Designing an antibody fragment against a DUF1456 protein

One lysine, set in a helix of the target, is met by both chains of the starting antibody. Side chains lie against its long stem, while a glutamate pairs with its charged tip. The target is a DUF1456 domain-containing protein from Pasteurellaceae, and the binder is an antibody Fv. All structures and binding effects here are computed predictions, and none is a laboratory measurement.

Target sequence: MNLLSMTKNQIFNLLYNLSGYSFNEKAFVELLKKRGFEASTGKIRNWRRANTDNQNYRPVPDFVLEVIFEEFFKAKRANDGVLTLPFIQPVKKIEEK

Starting design: VH: EVKLEESGGGLVQPGGSMKLSCVASGITFSKYSMSWVRQSPEKGLEWVAEILPPKYNYATHYAASVKGRFTISRDDSKSSVYLQMNNLRPEDTGIYYCTTSETLYEYKYYWGQGTSLTVSS VL: DIVLTQSPASLAVSLGQRATISCRASESLSSINYYELNWFQQRPGQPPKLLIYAAKKLASGVPARFSGSGSGTDFSLNIHPMEEDDTAMYFCQQDYGIPITFGGGTKLEIK

Backbone model:
């Protein structure tokens, strides 16, 4: 690990967990598709891996980092300037309504 | 003032082709996704196609009913979006609206006034 | 495809009273406090016009008597007090997934 900085995969994993997309992987796949990027839950899991020695490690594309970061601002604006984390709701909880 | 002006509609026979155009003013065009939405009494409002801005490499999406027959394109230097429609069917009849979608900076959806397409023998 | 079911199909409301229009999505649209659900107004002979975005946010220039609420799969548009100019068709629309889809519409008129 670089003591002076986080890697892009580490940053992506942090944002993915903080947003709540980890509770609703389908929502993030749909978001990436909307932005014209081919995505799957498998690709997302590989981008969350920080260990470059892992055979399934794949560097997160810059576009994906940008898209997920933008969602934090969109969620904040949609909630009157207040950002409550996570802003992505668990799928099971939504289905129980 | 934001303005979207569609043109190119009319009467066409089944199997024919038509190209719609839409010119935008009052916005920074390159920041917006552009879409075509059609309206008919039978199906109501139906999204047809969209093309994303340069930031997303002009990615396109199509409704299943038009995929392979319709092509959306844009010319950002002319603030214009186009819909090339081939192999037209009576079911494609309706009013075609040019629309924008949100950007990161604005939650605004603008609509043009619509251009009428009739596909009939 | 995400199906949006609006109810009622037609509604007559007296001036000054409350109109409530419902939109139900066939699957969850988004998270707590953030949804890809919009409301549009279409007056006769005119294109649709954005009223509400992100389920509850008023679009620019829209009067405060319009409001949106809901979460998950169930959303509502409220108009209070009802005014003459509010006679129109109202549509919900989701921009959560591809394809983008619309509700079937609700005709609102003065009783």
């Amino acid at each position: 690990m670089n003591l002076l900085s986080m890697t892009k995969n580490q940053i992506f994993n942090l944002l993915y967990n903080l947003s709540g997309y980890s509770f609703n992987e389908k929502a993030f796949v749909e978001l990436l598709k909307k932005r014209g990027f081919e995505a799957s839950t498998g690709k997302i899991r590989n981008w969350r891996r920080a260990n470059t020695d892992n055979q399934n490690y794949r560097p997160v594309p810059d576009f994906v980092l940008e898209v997920i970061f933008e969602e934090f601002f969109k969620a904040k604006r949609a909630n009157d300037g207040v950002l409550t984390l996570p802003f992505i709701q668990p799928v099971k909880k939504i289905e129980e309504k | 003032e934001v303005k979207l002006e569609e043109s190119g509609g009319g009467l066409v026979q089944p199997g024919g082709s038509m190209k719609l155009s839409c010119v935008a003013s009052g916005i920074t065009f390159s920041k917006y996704s552009m879409s075509w939405v059609r309206q008919s009494p039978e199906k109501g409002l139906e999204w047809v196609a969209e093309i994303l801005p340069p930031k997303y490499n002009y990615a396109t999406h199509y409704a299943a009913s038009v995929k392979g027959r319709f092509t959306i394109s844009r010319d950002d230097s002319k603030s214009s979006v186009y819909l090339q429609m081939n192999n037209l069917r009576p079911e494609d009849t309706g009013i075609y609206y040019c629309t924008t979608s949100e950007t990161l900076y604005e939650y605004k959806y603008y609509w043009g006034q619509g251009t009428s397409l009739t596909v009939s023998s | 495809d995400i199906v949006l079911t609006q109810s009622p199909a037609s509604l007559a409301v007296s001036l000054g009273q409350r109109a409530t229009i419902s939109c139900r999505a066939s699957e969850s649209l988004s998270s707590i406090n953030y949804y890809e659900l919009n409301w549009f107004q279409q007056r006769p002979g005119q294109p649709p016009k954005l009223l509400i975005y992100a389920a509850k946010k008023l679009a620019s220039g829209v009067p405060a008597r319009f409001s949106g609420s809901g979460s998950g799969t169930d959303f509502s548009l409220n108009i209070h007090p009802m005014e003459e100019d509010d006679t129109a068709m109202y549509f919900c629309q989701q921009d959560y997934g591809i394809p983008i889809t619309f509700g079937g519409g609700t005709k609102l008129e003065i009783k």

Binder residues carry H: for the heavy chain or L: for the light chain, and target residues have no prefix. Numbering is sequential along each chain. That lysine is K34, in a largely helical site rich in charged residues. Each trial makes one mutation in the working design, the best so far.

Problem: Is predicted binding better after L:Y96E, in CDR-L3, or not?

Solution: Not better; it is essentially unchanged. The tyrosine rests against A27, whereas the glutamate only brushes E30 and K34. Elsewhere, L:Y34 gains a hydrogen bond to E71 and L:E36 loses its salt bridge to K34, among other shifts that may cancel out. The tyrosine stays.

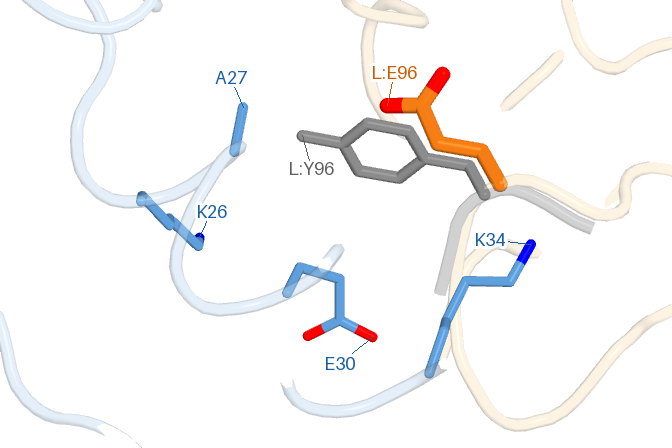
L:Y96E near K26, A27, E30 and K34, with the old side chain in gray, the new one in orange and target residues in blue. The close-ups each come from a single predicted structure, whose polar contacts are dashed; the text counts only contacts that most of the models share.

Problem: If we swap in H:T103I, in CDR-H3, is the binder expected to hold the target any differently?

Solution: Yes, it is predicted to hold on better. The threonine only grazes R77, while the isoleucine settles against R35. Arginine has a hydrocarbon stem beneath its charge, and trading a hydroxyl for more nonpolar surface plausibly suits that stem. H:T103I joins the working design.

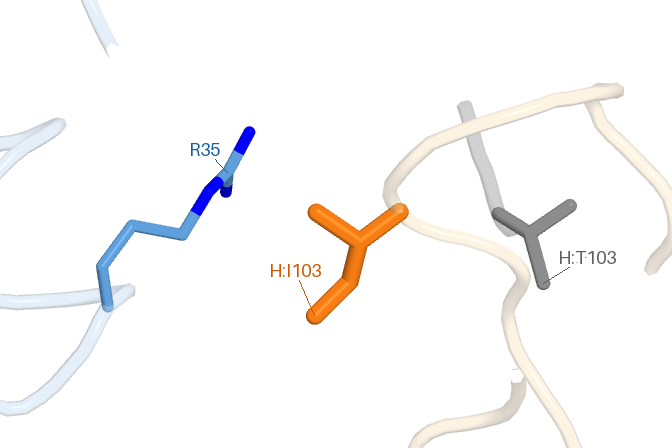
H:T103I shown with target R35.

Problem: Does the modelled binder bind better with L:Y96D, in CDR-L3?

Solution: No, worse. In the current model the tyrosine lightly touches N24, A27, E30 and K34, and aspartate keeps only a faint contact with K34. Its shorter reach may be why it fares worse than glutamate did, though the working design has changed in between and such light contacts explain little. The mutation is dropped.

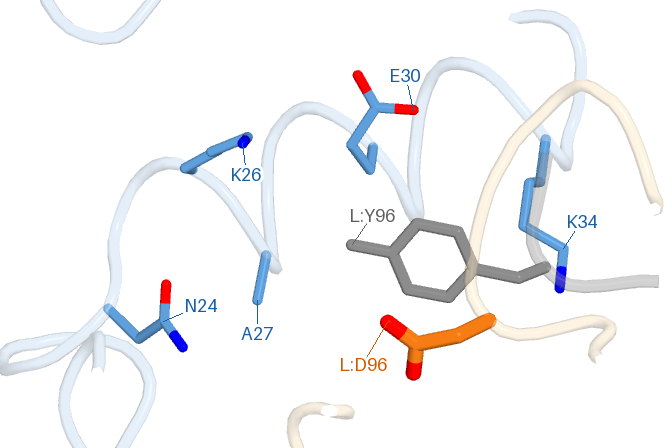
L:Y96D shown with N24, K26, A27, E30 and K34.

Problem: Is H:L52F, in CDR-H2, a predicted improvement over the working design?

Solution: No, it is a large step backward. The leucine lies against R35, but with phenylalanine the complex cannot be modelled reliably, so there are no new contacts to read. Both side chains are nonpolar, which suggests that the larger, rigid ring fits poorly here. Leucine is kept.

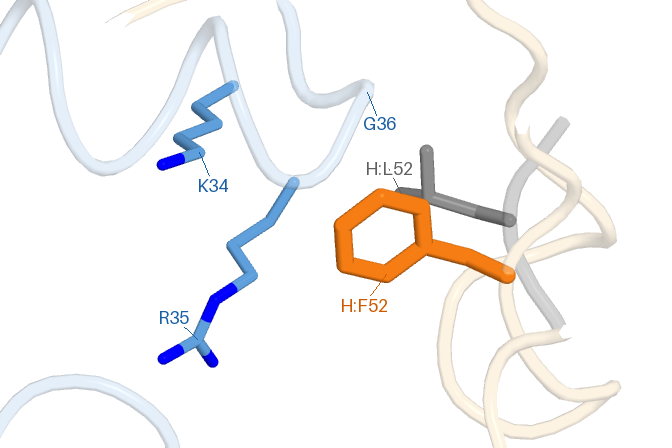
H:L52F shown with K34, R35 and G36.

Problem: After L:I98E, in CDR-L3, is computed binding better or not?

Solution: It is far worse. The isoleucine sits against K34, and the glutamate variant yields no trustworthy bound arrangement. An acid beside a lysine looks attractive, but this position probably needs to cover the lysine's nonpolar stem, where a charge is costly to bury. The mutation is discarded.

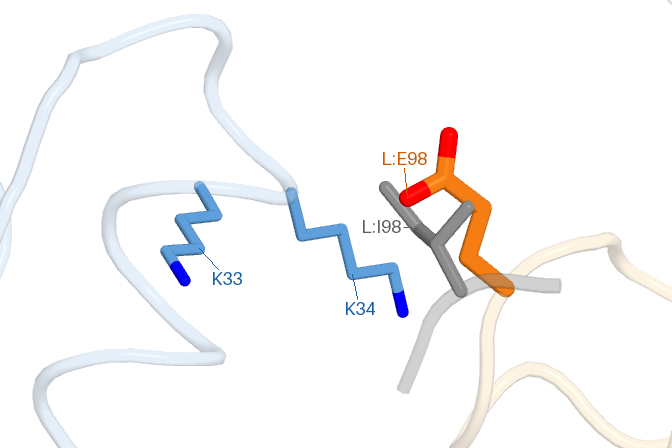
L:I98E shown with K33 and K34.

Problem: With L:S30L swapped into CDR-L1, does the predicted hold on the target change?

Solution: Yes, the model holds on better. The serine makes only passing contact with N24, whereas the leucine's backbone forms a hydrogen bond to it. Nearby, L:N33 gains contact with A75 and a hydrogen bond to T84. Since these gains come from the backbone and a neighbor, leucine may act by changing how the loop sits. L:S30L is carried forward alongside H:T103I.

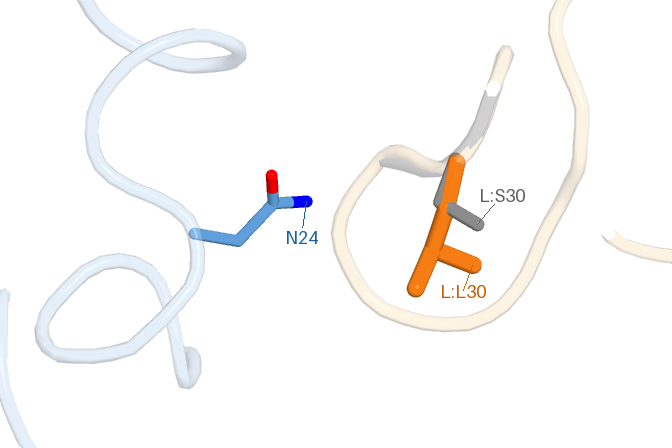
L:S30L shown with target N24.

Problem: Is the binder predicted to bind better with L:I98N, in CDR-L3?

Solution: No, far worse. Asparagine still lies against K34, as isoleucine does, but the surroundings rearrange. L:E36 loses its salt bridge to K34, and the hydrogen bonds from L:L30 to N24 and L:Y96 to A27 disappear. New polar links, including a salt bridge from L:D95 to K34, apparently do not compensate. Together with the glutamate trial, this points to a need for nonpolar character, and isoleucine stays.

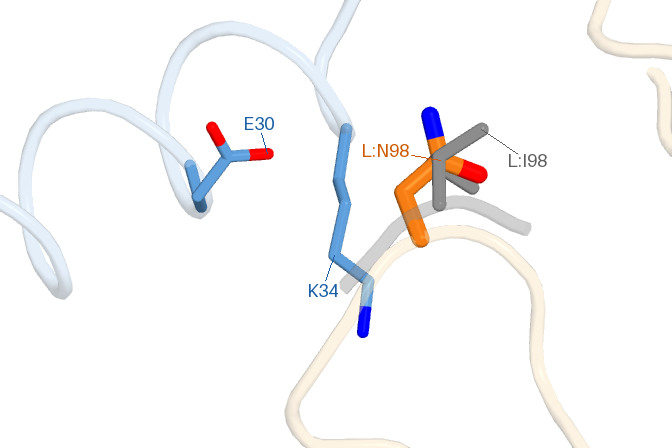
L:I98N shown with E30 and K34.

Problem: Does H:L104W, in CDR-H3, improve on the working design's computed binding?

Solution: No, it is on par. Leucine leans on E70 and bonds to R77 through its backbone. Tryptophan keeps the E70 contact and adds a hydrogen bond there, but gives up the R77 bond. H:Y105 also gains contact with F73, while L:N33 loses A75. The exchange appears even, so leucine remains.

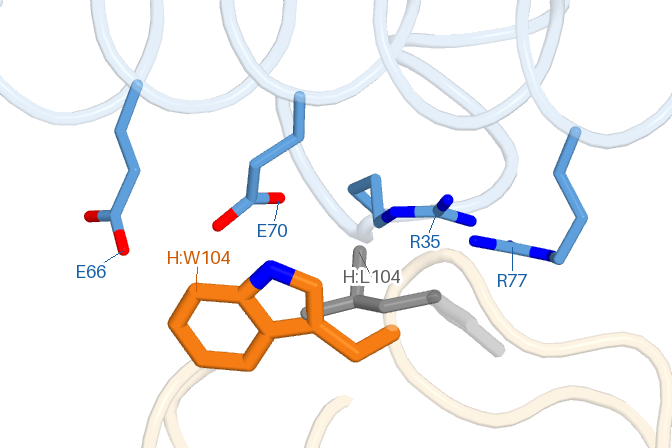
H:L104W shown with R35, E66, E70 and R77.

Problem: Is binding expected to be better after L:N33D, in CDR-L1, or not?

Solution: Not better; about the same. Asparagine touches A75 and forms hydrogen bonds to the backbone and side chain of T84. Aspartate leaves A75, but stays against T84, keeps the bond to its backbone and adds hydrogen bonds to N79. Its similar size probably lets it serve the same target loop. The working design is unchanged.

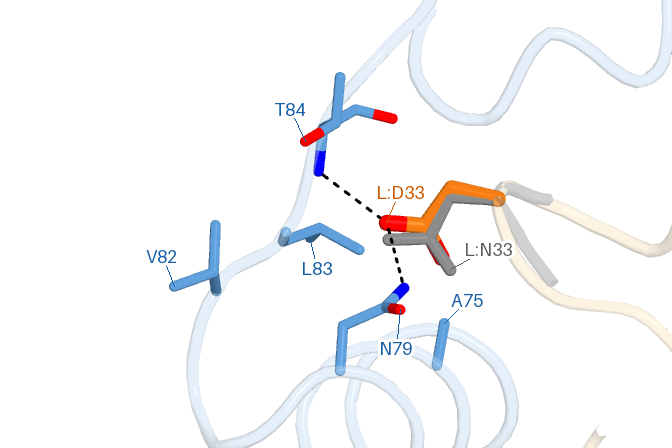
L:N33D shown with A75, N79, V82, L83 and T84.

Problem: If L:N33H goes into that same position, does the modelled binder hold on any differently?

Solution: Yes, it is predicted to lose some hold. Histidine gives up the asparagine's contacts with A75 and T84, and offers only a bond from its own backbone to N79. Next door, L:I32 loses contact with F72. The ring may be too bulky for a spot where the smaller asparagine and aspartate both engage T84. Asparagine is retained.

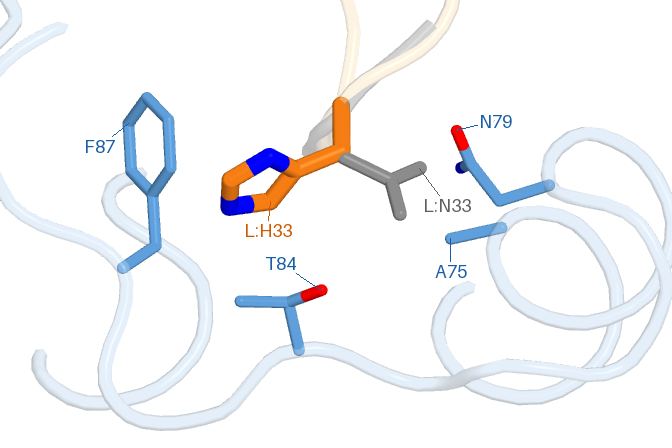
L:N33H shown with A75, N79, T84 and F87.

Problem: Does the binder bind better in the prediction with H:Y107V, in CDR-H3?

Solution: No, about the same. Tyrosine rests along K74, and the smaller valine merely skims R77. The ring's contact seems dispensable, perhaps because L:Y34 and L:E36 also engage K74. With nothing gained, the mutation is left out.

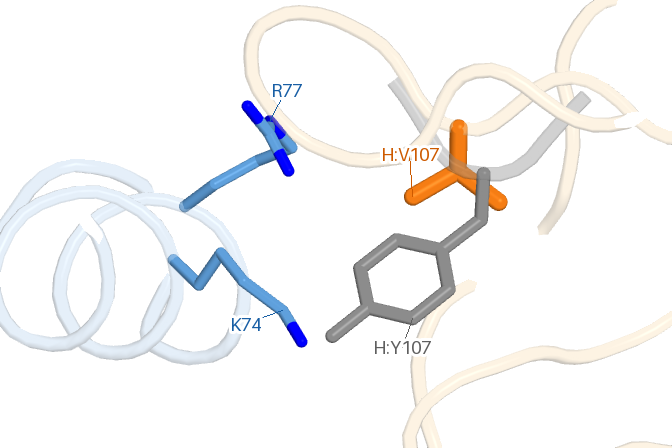
H:Y107V shown with K74 and R77.

Problem: Is the H:L104N variant, in CDR-H3, expected to improve on the working design?

Solution: No, it is level with it. Asparagine loses the leucine's backbone bond to R77 and keeps only a slight touch on E70. Since a large aromatic and a small polar side chain both do about as well as leucine, this position appears tolerant. Leucine stays.

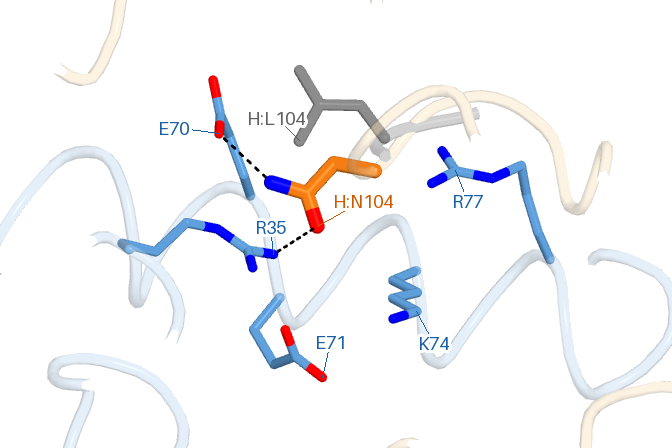
H:L104N shown with R35, E70, E71, K74 and R77.

Problem: Is modelled binding better after H:Y56Q, in CDR-H2, or not?

Solution: It is worse. Tyrosine lies against R35 and F63 and forms a hydrogen bond to E70, while glutamine keeps only F63. A flexible amide seems a poor substitute for a broad ring tipped with a hydroxyl. The mutation is not kept.

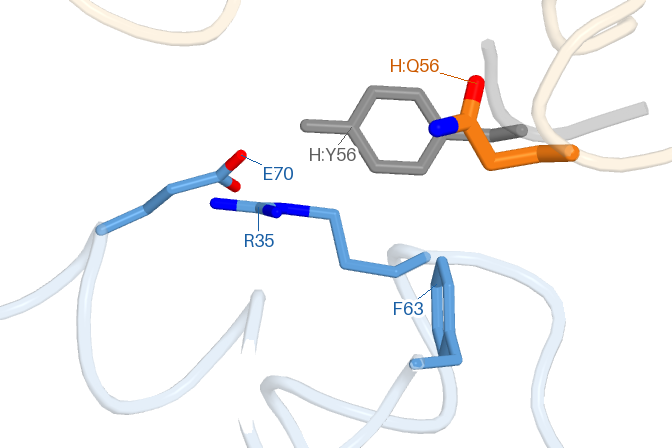
H:Y56Q shown with R35, F63 and E70.

Problem: If we swap in L:I32L, in CDR-L1, is there a predicted difference in hold?

Solution: Not really; it is much as before. Both side chains nestle among S19, Y21, E71, F72, A75 and P86, although L:N33 loses its touch on A75 in the variant. This largely nonpolar patch seems to accept either branching pattern at the same size. Isoleucine remains.

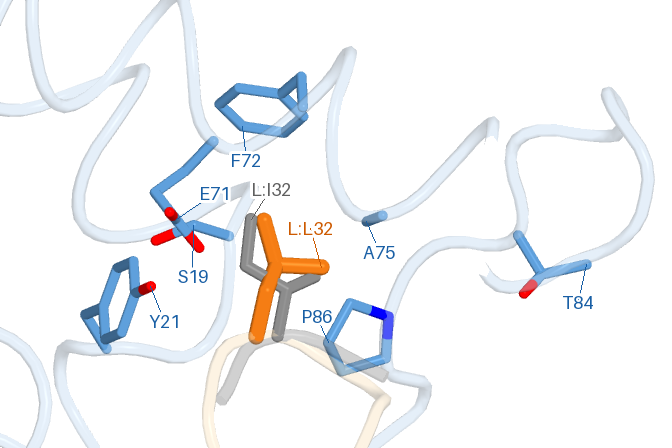
L:I32L shown with S19, Y21, E71, F72, A75, T84 and P86.

Problem: Is the binder computed to bind better with H:Y56R, in CDR-H2?

Solution: No, worse. Arginine keeps the tyrosine's contact with R35, but brings a like charge close to it and loses both F63 and the bond to E70. Repulsion may contribute, yet neutral glutamine also falls short. The likelier shared cause is that neither spans R35, F63 and E70 as tyrosine does, and tyrosine stays.

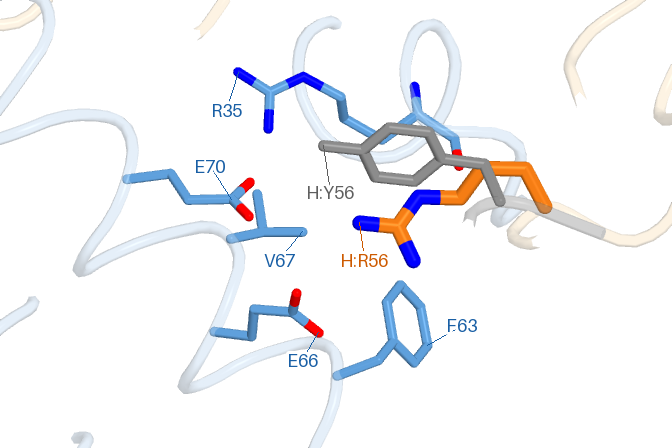
H:Y56R shown with R35, F63, E66, V67 and E70.

Problem: Is L:A54V, in CDR-L2, an improvement in predicted binding over the working design?

Solution: No, the two are comparable. Alanine just reaches A78, and the larger valine makes fuller contact. Elsewhere, H:Y56 gains a hydrogen bond to R35 and L:S31 loses one to E71. The added nonpolar contact seems too small to matter, or is offset. Alanine is kept.

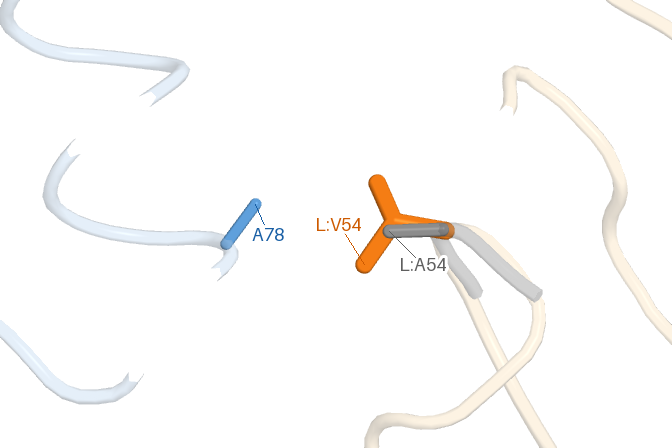
L:A54V shown with target A78.

Problem: After L:L30F, in CDR-L1, is predicted binding better or not?

Solution: It is worse. Phenylalanine preserves the leucine's backbone bond to N24, but L:N33 loses its A75 contact and its bond to the T84 side chain. These are the contacts that arrived when leucine replaced serine, which suggests that leucine positions the loop better than either alternative. The mutation is set aside.

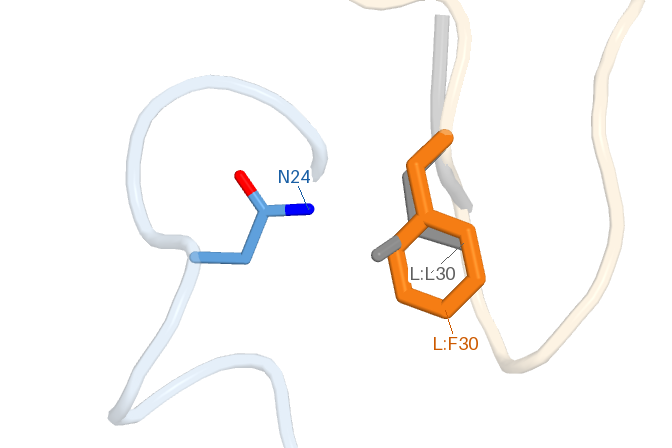
L:L30F shown with target N24.

The best design overall carries H:T103I and L:S30L. It is predicted to bind far better than the starting design, with moderate confidence in the modelled interface.

Final design: VH: EVKLEESGGGLVQPGGSMKLSCVASGITFSKYSMSWVRQSPEKGLEWVAEILPPKYNYATHYAASVKGRFTISRDDSKSSVYLQMNNLRPEDTGIYYCTTSEILYEYKYYWGQGTSLTVSS VL: DIVLTQSPASLAVSLGQRATISCRASESLLSINYYELNWFQQRPGQPPKLLIYAAKKLASGVPARFSGSGSGTDFSLNIHPMEEDDTAMYFCQQDYGIPITFGGGTKLEIK

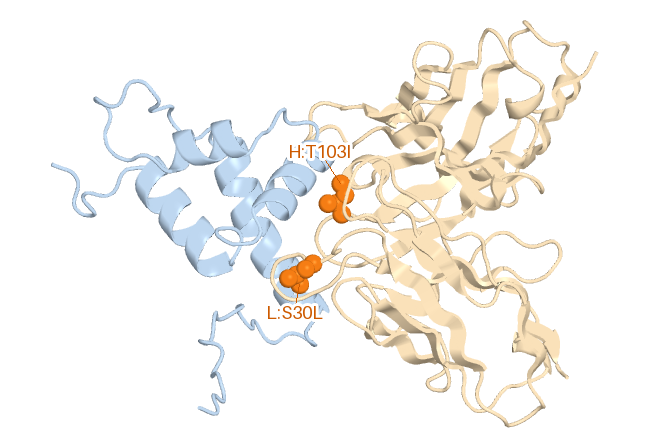
The final complex, with the target in pale blue, the binder in pale orange and the side chains that differ from the start as orange spheres.

For this target, the predictions favor well-fitted nonpolar side chains against K34 and R35: isoleucine at L:98 and leucine at H:52. They favor tyrosine at H:56 to join R35, F63 and E70. Isoleucine also helps at H:103, though its R35 contact is not prominent in the final model. Salt bridges from H:K55 to E66 and E70, and from L:E36 to K34 and K74, accompany this core, but no trial mutates those residues.

In CDR-L1, the models prefer leucine at L:30, isoleucine or leucine at L:32 for the patch around Y21 and F72, and asparagine or aspartate at L:33 beside T84. H:104, H:107 and L:54 tolerate the replacements tried, without predicted gain. The predictions argue most strongly against glutamate or asparagine at L:98 and phenylalanine at H:52. They also disfavor glutamine or arginine at H:56, phenylalanine at L:30, histidine at L:33 and aspartate at L:96.